# A nanobody against curli assembly protein CsgC

Target, CsgC from Hymenobacter psychrotolerans: MALKLFLGLIMASLFQGVPKAQLPCQASIIFQQPEAGQLSVQAQCQNNTAAEFRIRYDMVQEKQGPSGSTSNRQSGWATVGAGQRKILSSIRLSMQPADAYSVQLRIFDQQGQLVAQDSLVRPAR

Starting nanobody (both chains are numbered sequentially, with no antibody scheme): DVQLQASGGGSVQAGGSLRLSCVASQNLPDNTSLGWYRQVPGSQRERVALILDEFPFYAGSVEGRFTISRDNAKNSIYLQMNNLKPEDSAVYYCRANNDDDYWGQGTQVTVSS

Here is the predicted structure of the unmutated complex.
Amino acid sequence: MALKLFLGLIMASLFQGVPKAQLPCQASIIFQQPEAGQLSVQAQCQNNTAAEFRIRYDMVQEKQGPSGSTSNRQSGWATVGAGQRKILSSIRLSMQPADAYSVQLRIFDQQGQLVAQDSLVRPAR
Amino acid sequence: DVQLQASGGGSVQAGGSLRLSCVASQNLPDNTSLGWYRQVPGSQRERVALILDEFPFYAGSVEGRFTISRDNAKNSIYLQMNNLKPEDSAVYYCRANNDDDYWGQGTQVTVSS
Repeated sequence: MALKLFLGLIMASLFQGVPKAQLPCQASIIFQQPEAGQLSVQAQCQNNTAAEFRIRYDMVQEKQGPSGSTSNRQSGWATVGAGQRKILSSIRLSMQPADAYSVQLRIFDQQGQLVAQDSLVRPAR
Repeated sequence: DVQLQASGGGSVQAGGSLRLSCVASQNLPDNTSLGWYRQVPGSQRERVALILDEFPFYAGSVEGRFTISRDNAKNSIYLQMNNLKPEDSAVYYCRANNDDDYWGQGTQVTVSS
């Protein structure tokens, strides 16, 4: 009883005036061009903690333009080791300068809480 | 070994503009991903924009306000930042990524209300 209250007061006091806490992981969308006219899009999670954890990821992308229209969703579960940067999924698509594109990656813990996200947009030319 | 040097930071009022530059010490392969990241103390670096070949991409929070561009003749990439907000205050880093990963030293951007 008293220890929990004491730790609660200390934790609350220590968090006042502290910058926003770092998230337990970082979501990253990595782009590569393996050859002209193609785009490789990877979802990654960097585990910033000292403990392995399990996550659920959801990556949604949309493309519209001269190379066609696509709407894709990639999702799944992964275990990410302490300090590990893990590739969650990878997709290749055609891309031309006039194509509009968006992608969003969200990462959830086992309790369904959003713990990381990344997104990128490219407007039509 | 590739070195990246970022410059162009400074202080500006909200609504103002700044242009960041990043110069590479040598030519980079065409498949190199070039980008800008930013970091506020106590937080992780976040990606702001990248350009791969001629394809620019932006974080949603800066889309429509920031423009990334490259000039291969000068081994340079730029970030034109318009309509700046206090939330844009950070150290900005350029990055070049291919088989290897290179970072610049960073340049401070401070936006006051």

Every structure and every effect on binding described here comes from computation rather than experiment.

## CDR2 and the target's strands

The first candidate is L50→Y, in the nanobody's CDR2, where the leucine only grazes target F31 and L120. In this variant, the predicted interaction with the target is greatly weakened. No reliable bound arrangement emerges, so there are no new contacts to inspect. The space beside these hydrophobic residues may suit leucine better than a large ring with a polar tip. The starting design remains the parent, the best design so far and the one on which each candidate is built.

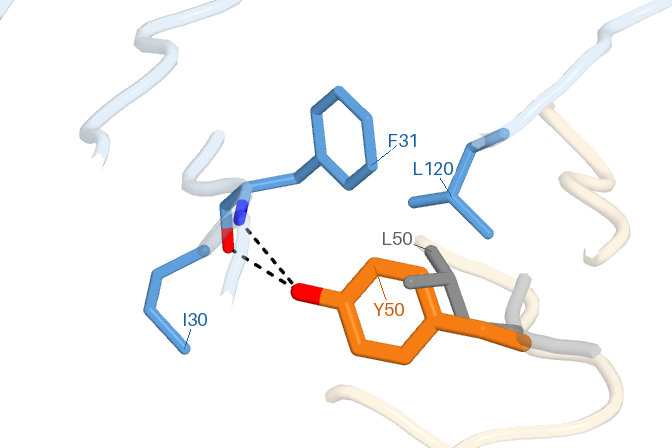
L50→Y beside target I30, F31 and L120, with the old side chain gray, the new one orange and the target's residues blue. Dashes in these pictures mark polar contacts in a single prediction; the text goes by what most predictions agree on, which may be fewer bonds.

Y58→R replaces a CDR2 tyrosine that rests against target P123 and forms a backbone-to-backbone hydrogen bond with target V121. With Y58→R, the binder is predicted to hold the target less firmly. Arginine keeps both interactions, but the binder shifts and its framework residue E63 loses contact with V121. The tyrosine ring may help set the docking position in a way that a flexible, charged side chain does not.

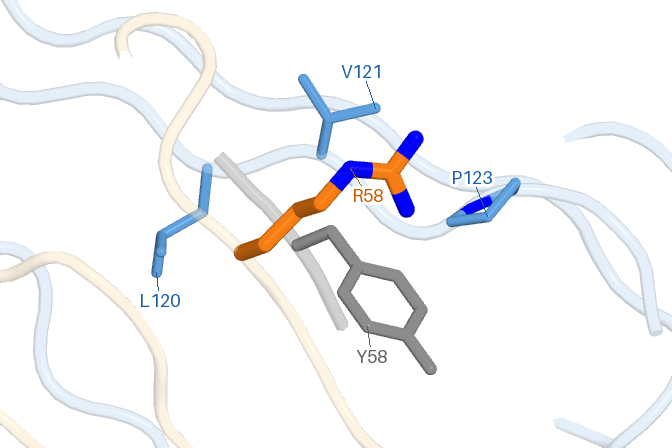
Y58→R with target L120, V121 and P123.

L52→I and F55→E come together. Binder L52 lies against target F31, Q32 and Q33, while F55 covers the target's M95–Q96–P97 loop and R122. For this variant, we'd expect binding to be weaker than the parent's. I52 retains only F31. E55 keeps P97 and forms a salt bridge with R122 but gives up M95 and Q96, and binder F57 loses target Y101. The new charge pair apparently does not repay the lost packing, though the two replacements cannot be judged separately.

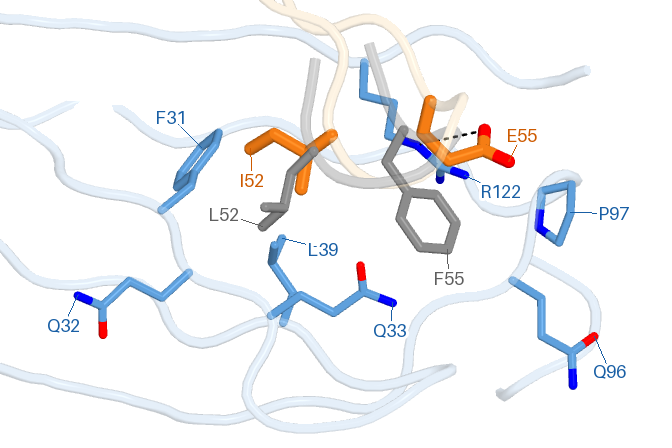
F55→E and L52→I with target F31, Q32, Q33, Q96, P97 and R122.

F57→Q changes a CDR2 ring that nestles among target F31, L39, Y101, L120 and R122, all on strands. After F57→Q, the binder likely binds much more loosely. The model finds no dependable placement for it. A polar amide is probably a poor substitute for phenylalanine in this largely aromatic and aliphatic patch.

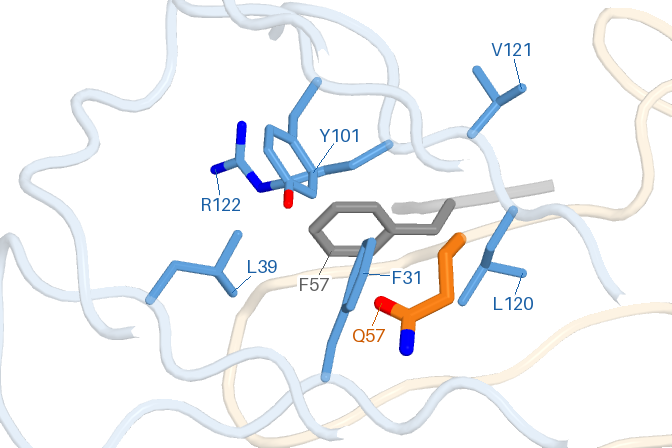
F57→Q among target F31, L39, Y101, L120 and R122.

F55→G removes the side chain spanning target M95, Q96, P97 and R122. In this variant, the modelled interaction is weakened. Glycine only brushes R122, and the binder moves: its E54 now contacts and hydrogen-bonds to target Q33, while its L52 leaves Q32. The added polar contact seems too little to make up for the surface the ring covered.

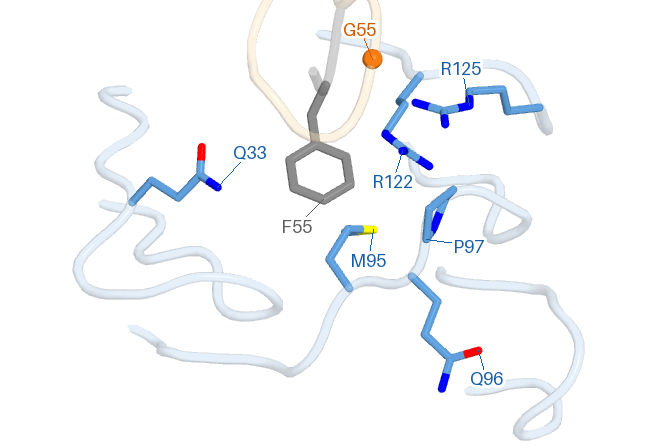
F55→G near target Q33, M95, Q96, P97 and R122.

The next candidate pairs D53→H with F57→G. Binder D53 sits against target Q33, and F57 occupies the patch around target F31, Y101 and L120. With both replacements, the binder is expected to hold the target less firmly. Its position on the target becomes uncertain. Emptying the hydrophobic patch is a plausible cause, but the histidine's share is unknown.

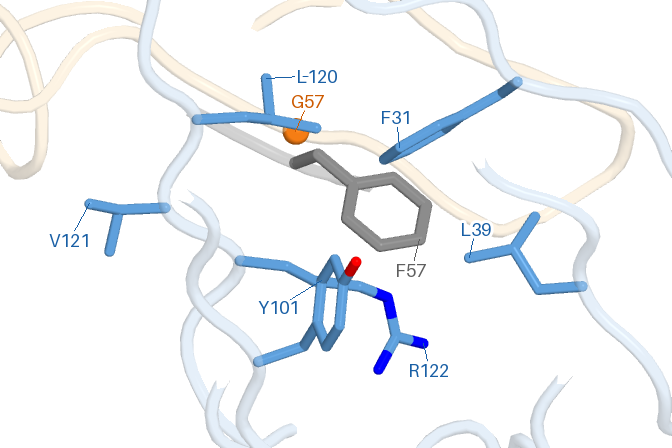
F57→G among target F31, L39, Y101, L120 and R122.

L50→R returns to the leucine at the edge of target F31 and L120. For this variant, we'd expect binding to be far weaker than the parent's. No well-defined complex is obtained. Arginine, like tyrosine, is larger and more polar than leucine, and either property could be unwelcome beside these hydrophobic side chains.

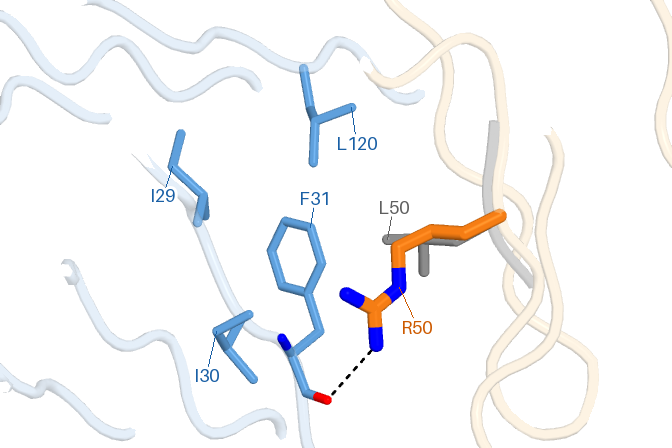
L50→R beside target I29, I30, F31 and L120.

A59→W alters a CDR2 alanine that makes only glancing contact with target S119 and L120. After A59→W, the binder likely binds far more loosely. The prediction does not settle on a bound position. Alanine 59 directly follows the residue that pairs with the target's backbone, so a bulky indole might push the chains apart there. Light contact need not mean spare room.

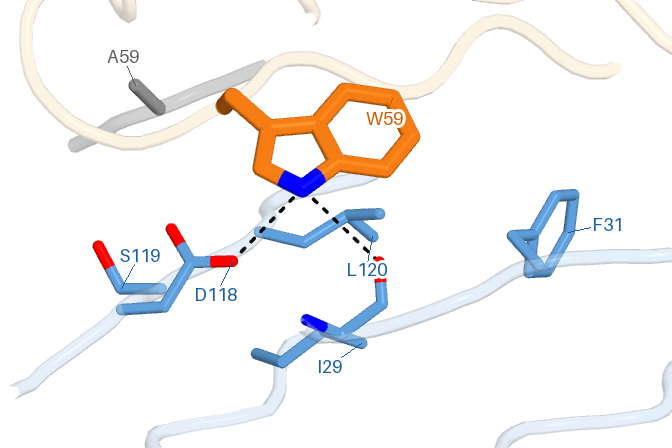
A59→W near target D118, S119 and L120.

L52→H replaces the leucine lying along target F31, Q32 and Q33. In this variant, the computed interaction is weakened. Histidine touches only Q33, having lost F31 and Q32. A flat, polar ring seems to follow this stretch less well than a branched hydrocarbon does.

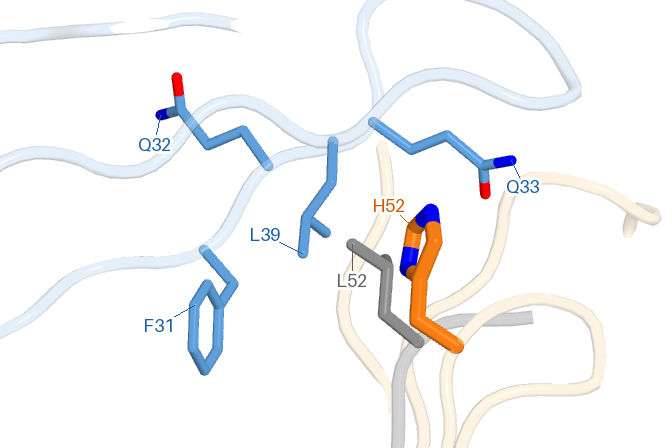
L52→H alongside target F31, Q32, Q33 and L39.

F57→N and Y58→L change neighboring aromatics, the first seated in the target's hydrophobic patch and the second against target V121 and P123. With this pair, the binder is predicted to hold the target much less firmly. No trustworthy docking remains. The result resembles that of F57→Q, so the amide at 57 could be enough to explain it, although Y58→L may contribute.

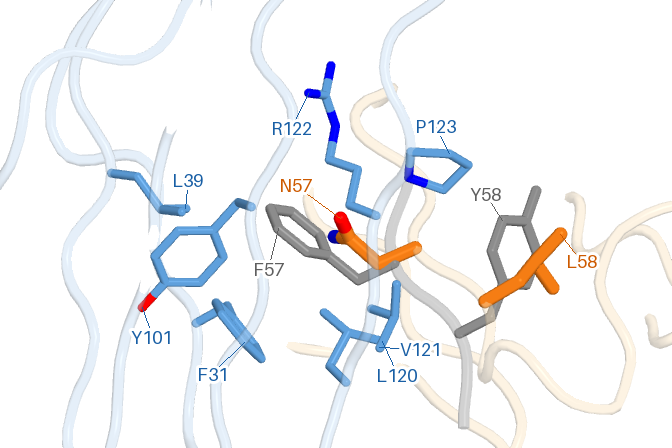
F57→N and Y58→L with target F31, L39, Y101, L120, V121, R122 and P123.

L52→K puts a lysine where leucine meets target F31, Q32 and Q33. For this variant, we'd expect binding to be much weaker than the parent's. The binder cannot be placed with any certainty. Bringing a charge up against F31 may be costly, which would fit the milder loss predicted for the mostly neutral histidine.

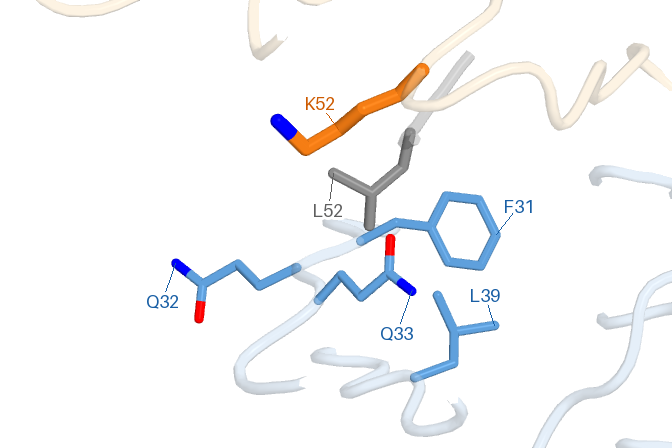
L52→K alongside target F31, Q32, Q33 and L39.

L50→A comes with L52→R. Both leucines border target F31, with L50 also skimming L120 and L52 reaching Q32 and Q33. After these replacements, the binder likely binds far more loosely. The modelled complex is too uncertain to read contacts from. Arginine at 52 may share lysine's problem, and alanine offers less hydrophobic surface at 50, but neither effect is isolated.

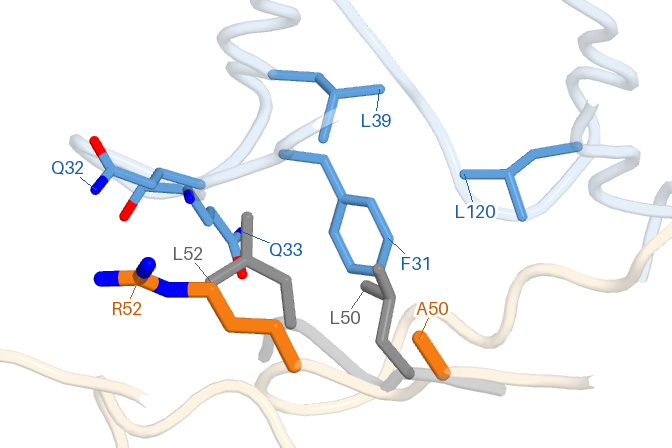
L52→R and L50→A near target F31, Q32, Q33, L39 and L120.

L50→P and L52→G replace the same leucines flanking target F31. In this variant, the predicted interaction is greatly weakened. Again there is no clear binding mode. Beyond removing nonpolar surface, a rigid proline and a flexible glycine could each distort the start of CDR2.

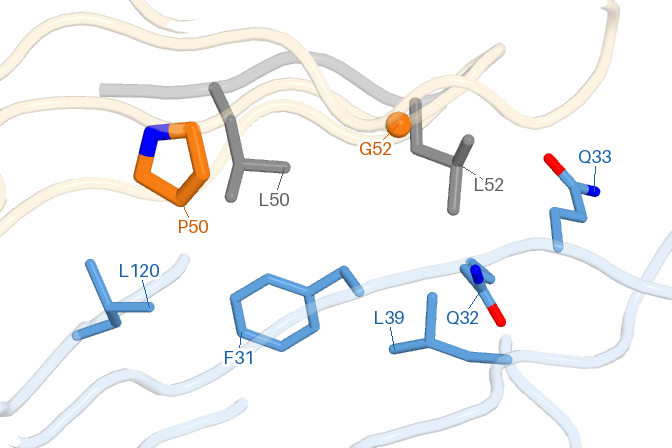
L50→P and L52→G near target F31, Q32, Q33, L39 and L120.

F55→I swaps the ring over target M95, Q96, P97 and R122 for a branched aliphatic group. With F55→I, the binder is expected to hold the target less firmly. Isoleucine keeps R122 but no longer reaches the loop. Hydrophobicity alone appears insufficient: taken with the glycine and glutamate variants, this suggests that phenylalanine's breadth is what matters. The starting design is still the parent.

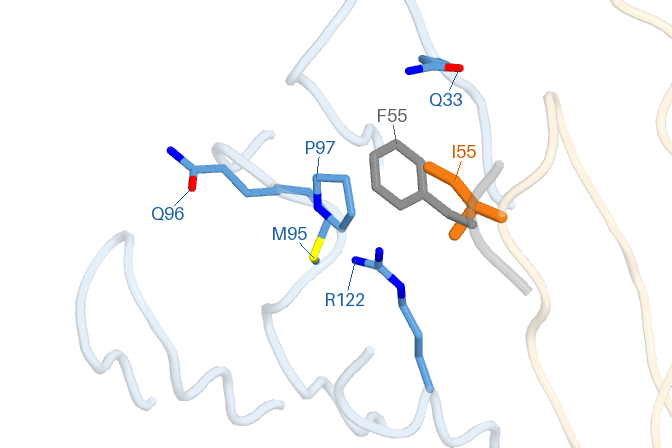
F55→I near target M95, Q96, P97 and R122.

## CDR3 and CDR2

N97→R changes a CDR3 asparagine that has no consistent contact with the target. For this variant, we'd expect binding to be stronger than the parent's. The arginine ends up near target R85, a like charge that would ordinarily repel it, so the contacts in this model do not explain the gain. N97→R is carried forward into the new parent.

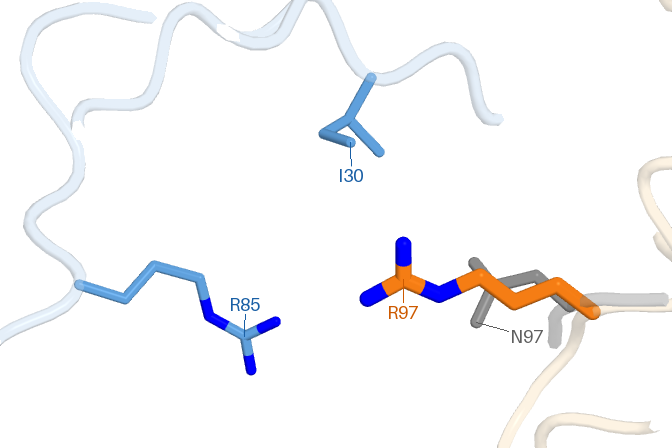
N97→R near target I30 and R85.

The following candidate combines L52→I with D100→G. Binder L52 lies along target F31, Q32 and Q33, whereas D100, in CDR3, has no lasting target contact. After these replacements, the binder likely binds much more tightly. I52 keeps the leucine's partners, and G100 still makes no steady contact. Elsewhere, binder L50 settles against target L120 and F57 extends to target M95.

Isoleucine may seat CDR2 more snugly, or removing the aspartate may alter CDR3's shape or charge. Neither replacement is tested alone, and L52→I also appeared in the weaker candidate with F55→E, so the credit belongs to the pair. Both join the parent.

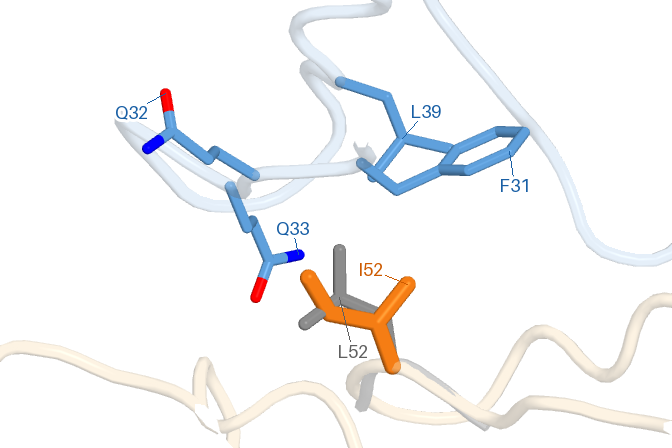
L52→I alongside target F31, Q32, Q33 and L39.

## CDR2 and CDR1

P56→A replaces the proline between binder F55 and F57, which has only a faint contact with target R122. In this variant, the modelled interaction is strengthened. The backbone of A56 hydrogen-bonds to R122, although binder L50 loses its packing against target L120. Removing proline's ring probably lets the main chain adjust to make this bond. The parent now includes P56→A.

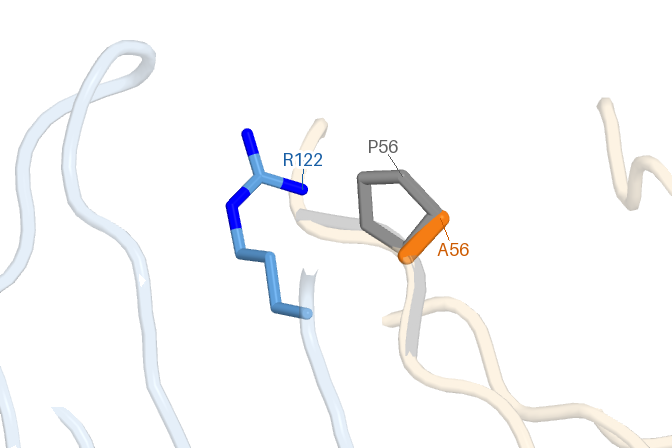
P56→A next to target R122.

F57→E places a carboxylate where the ring now contacts target F31, L39, M95, Y101, L120 and R122. With F57→E, the binder is predicted to hold the target far less firmly. The binder shifts, leaving glutamate only brushing target V121 and P123. Binder F55 picks up target R125, but L50 loses F31 and I52 loses Q32 and Q33. Even with R122 nearby, the patch appears to need a large nonpolar group, whose removal also unseats its neighbors. The parent keeps F57.

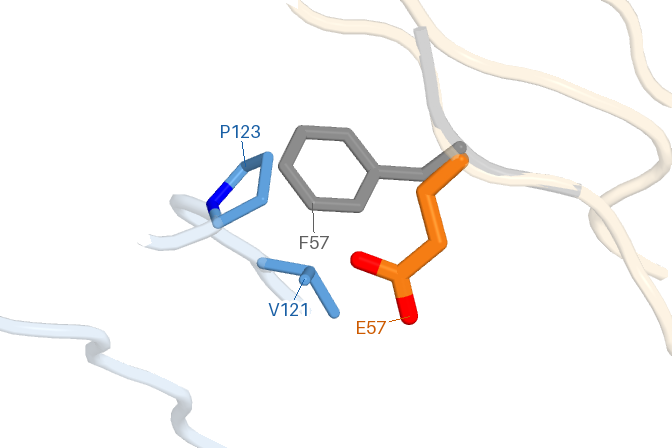
F57→E with target V121 and P123, the old binder overlaid on the new pose.

N31→I changes a CDR1 asparagine that lightly touches target Q33. For this variant, we'd expect binding to be weaker than the parent's. Isoleucine packs against Q33 and binder I52 gains target L39, but binder F55 loses target P97. The added contacts may come at the expense of F55's fit against the loop, though that link is uncertain. The parent keeps N31.

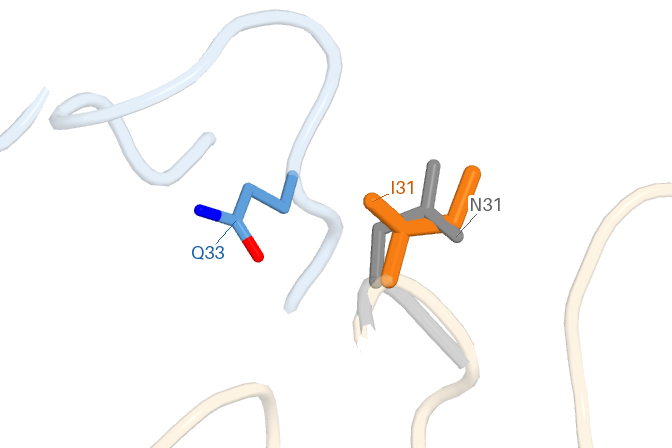
N31→I next to target Q33.

## The interface as a whole

The best design carries L52→I, P56→A, N97→R and D100→G. It is predicted to bind much more strongly than the starting nanobody, with a confidently modelled interface.

Final sequence: DVQLQASGGGSVQAGGSLRLSCVASQNLPDNTSLGWYRQVPGSQRERVALIIDEFAFYAGSVEGRFTISRDNAKNSIYLQMNNLKPEDSAVYYCRARNDGDYWGQGTQVTVSS

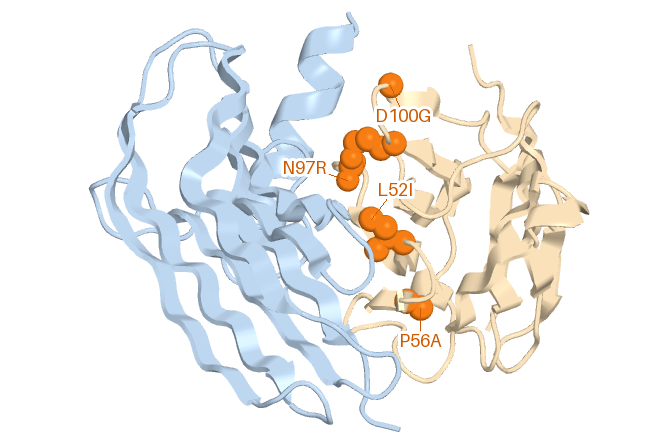
The final complex, with the target pale blue, the binder pale orange and side chains that differ from the start as orange spheres.

The predictions favor an interface carried by CDR2. Binder position 57 wants a large hydrophobic ring for target F31, L39, M95, Y101, L120 and R122, and position 55 wants a broad aromatic side chain spanning the target's M95–P97 loop and R122. Alanine is preferred to proline between them, with its backbone bonding to R122. Tyrosine is preferred to arginine at 58, where the main chain pairs with target V121. Positions 50 and 52 favor medium aliphatic side chains along target F31–Q33, and 59 favors a small alanine over tryptophan.

Around this core in the final model, binder R47 hydrogen-bonds to the backbone of target I29, forms a salt bridge with D118 and leans on L120. Binder D53 hydrogen-bonds to target Q33, E54 rests on target P97, and E63 lies against target V121 and P123. None of these is varied alone, so their importance is untested. Arginine is favored at binder position 97, where it now packs against target I30, while glycine at 100 is supported only together with I52.

The predictions argue against polar or charged groups at 50, 52 and 57, added bulk at 50 and 59, smaller side chains at 55, and isoleucine at binder position 31. Above all, they favor preserving CDR2's hydrophobic packing and adding polar contacts only where that packing largely survives.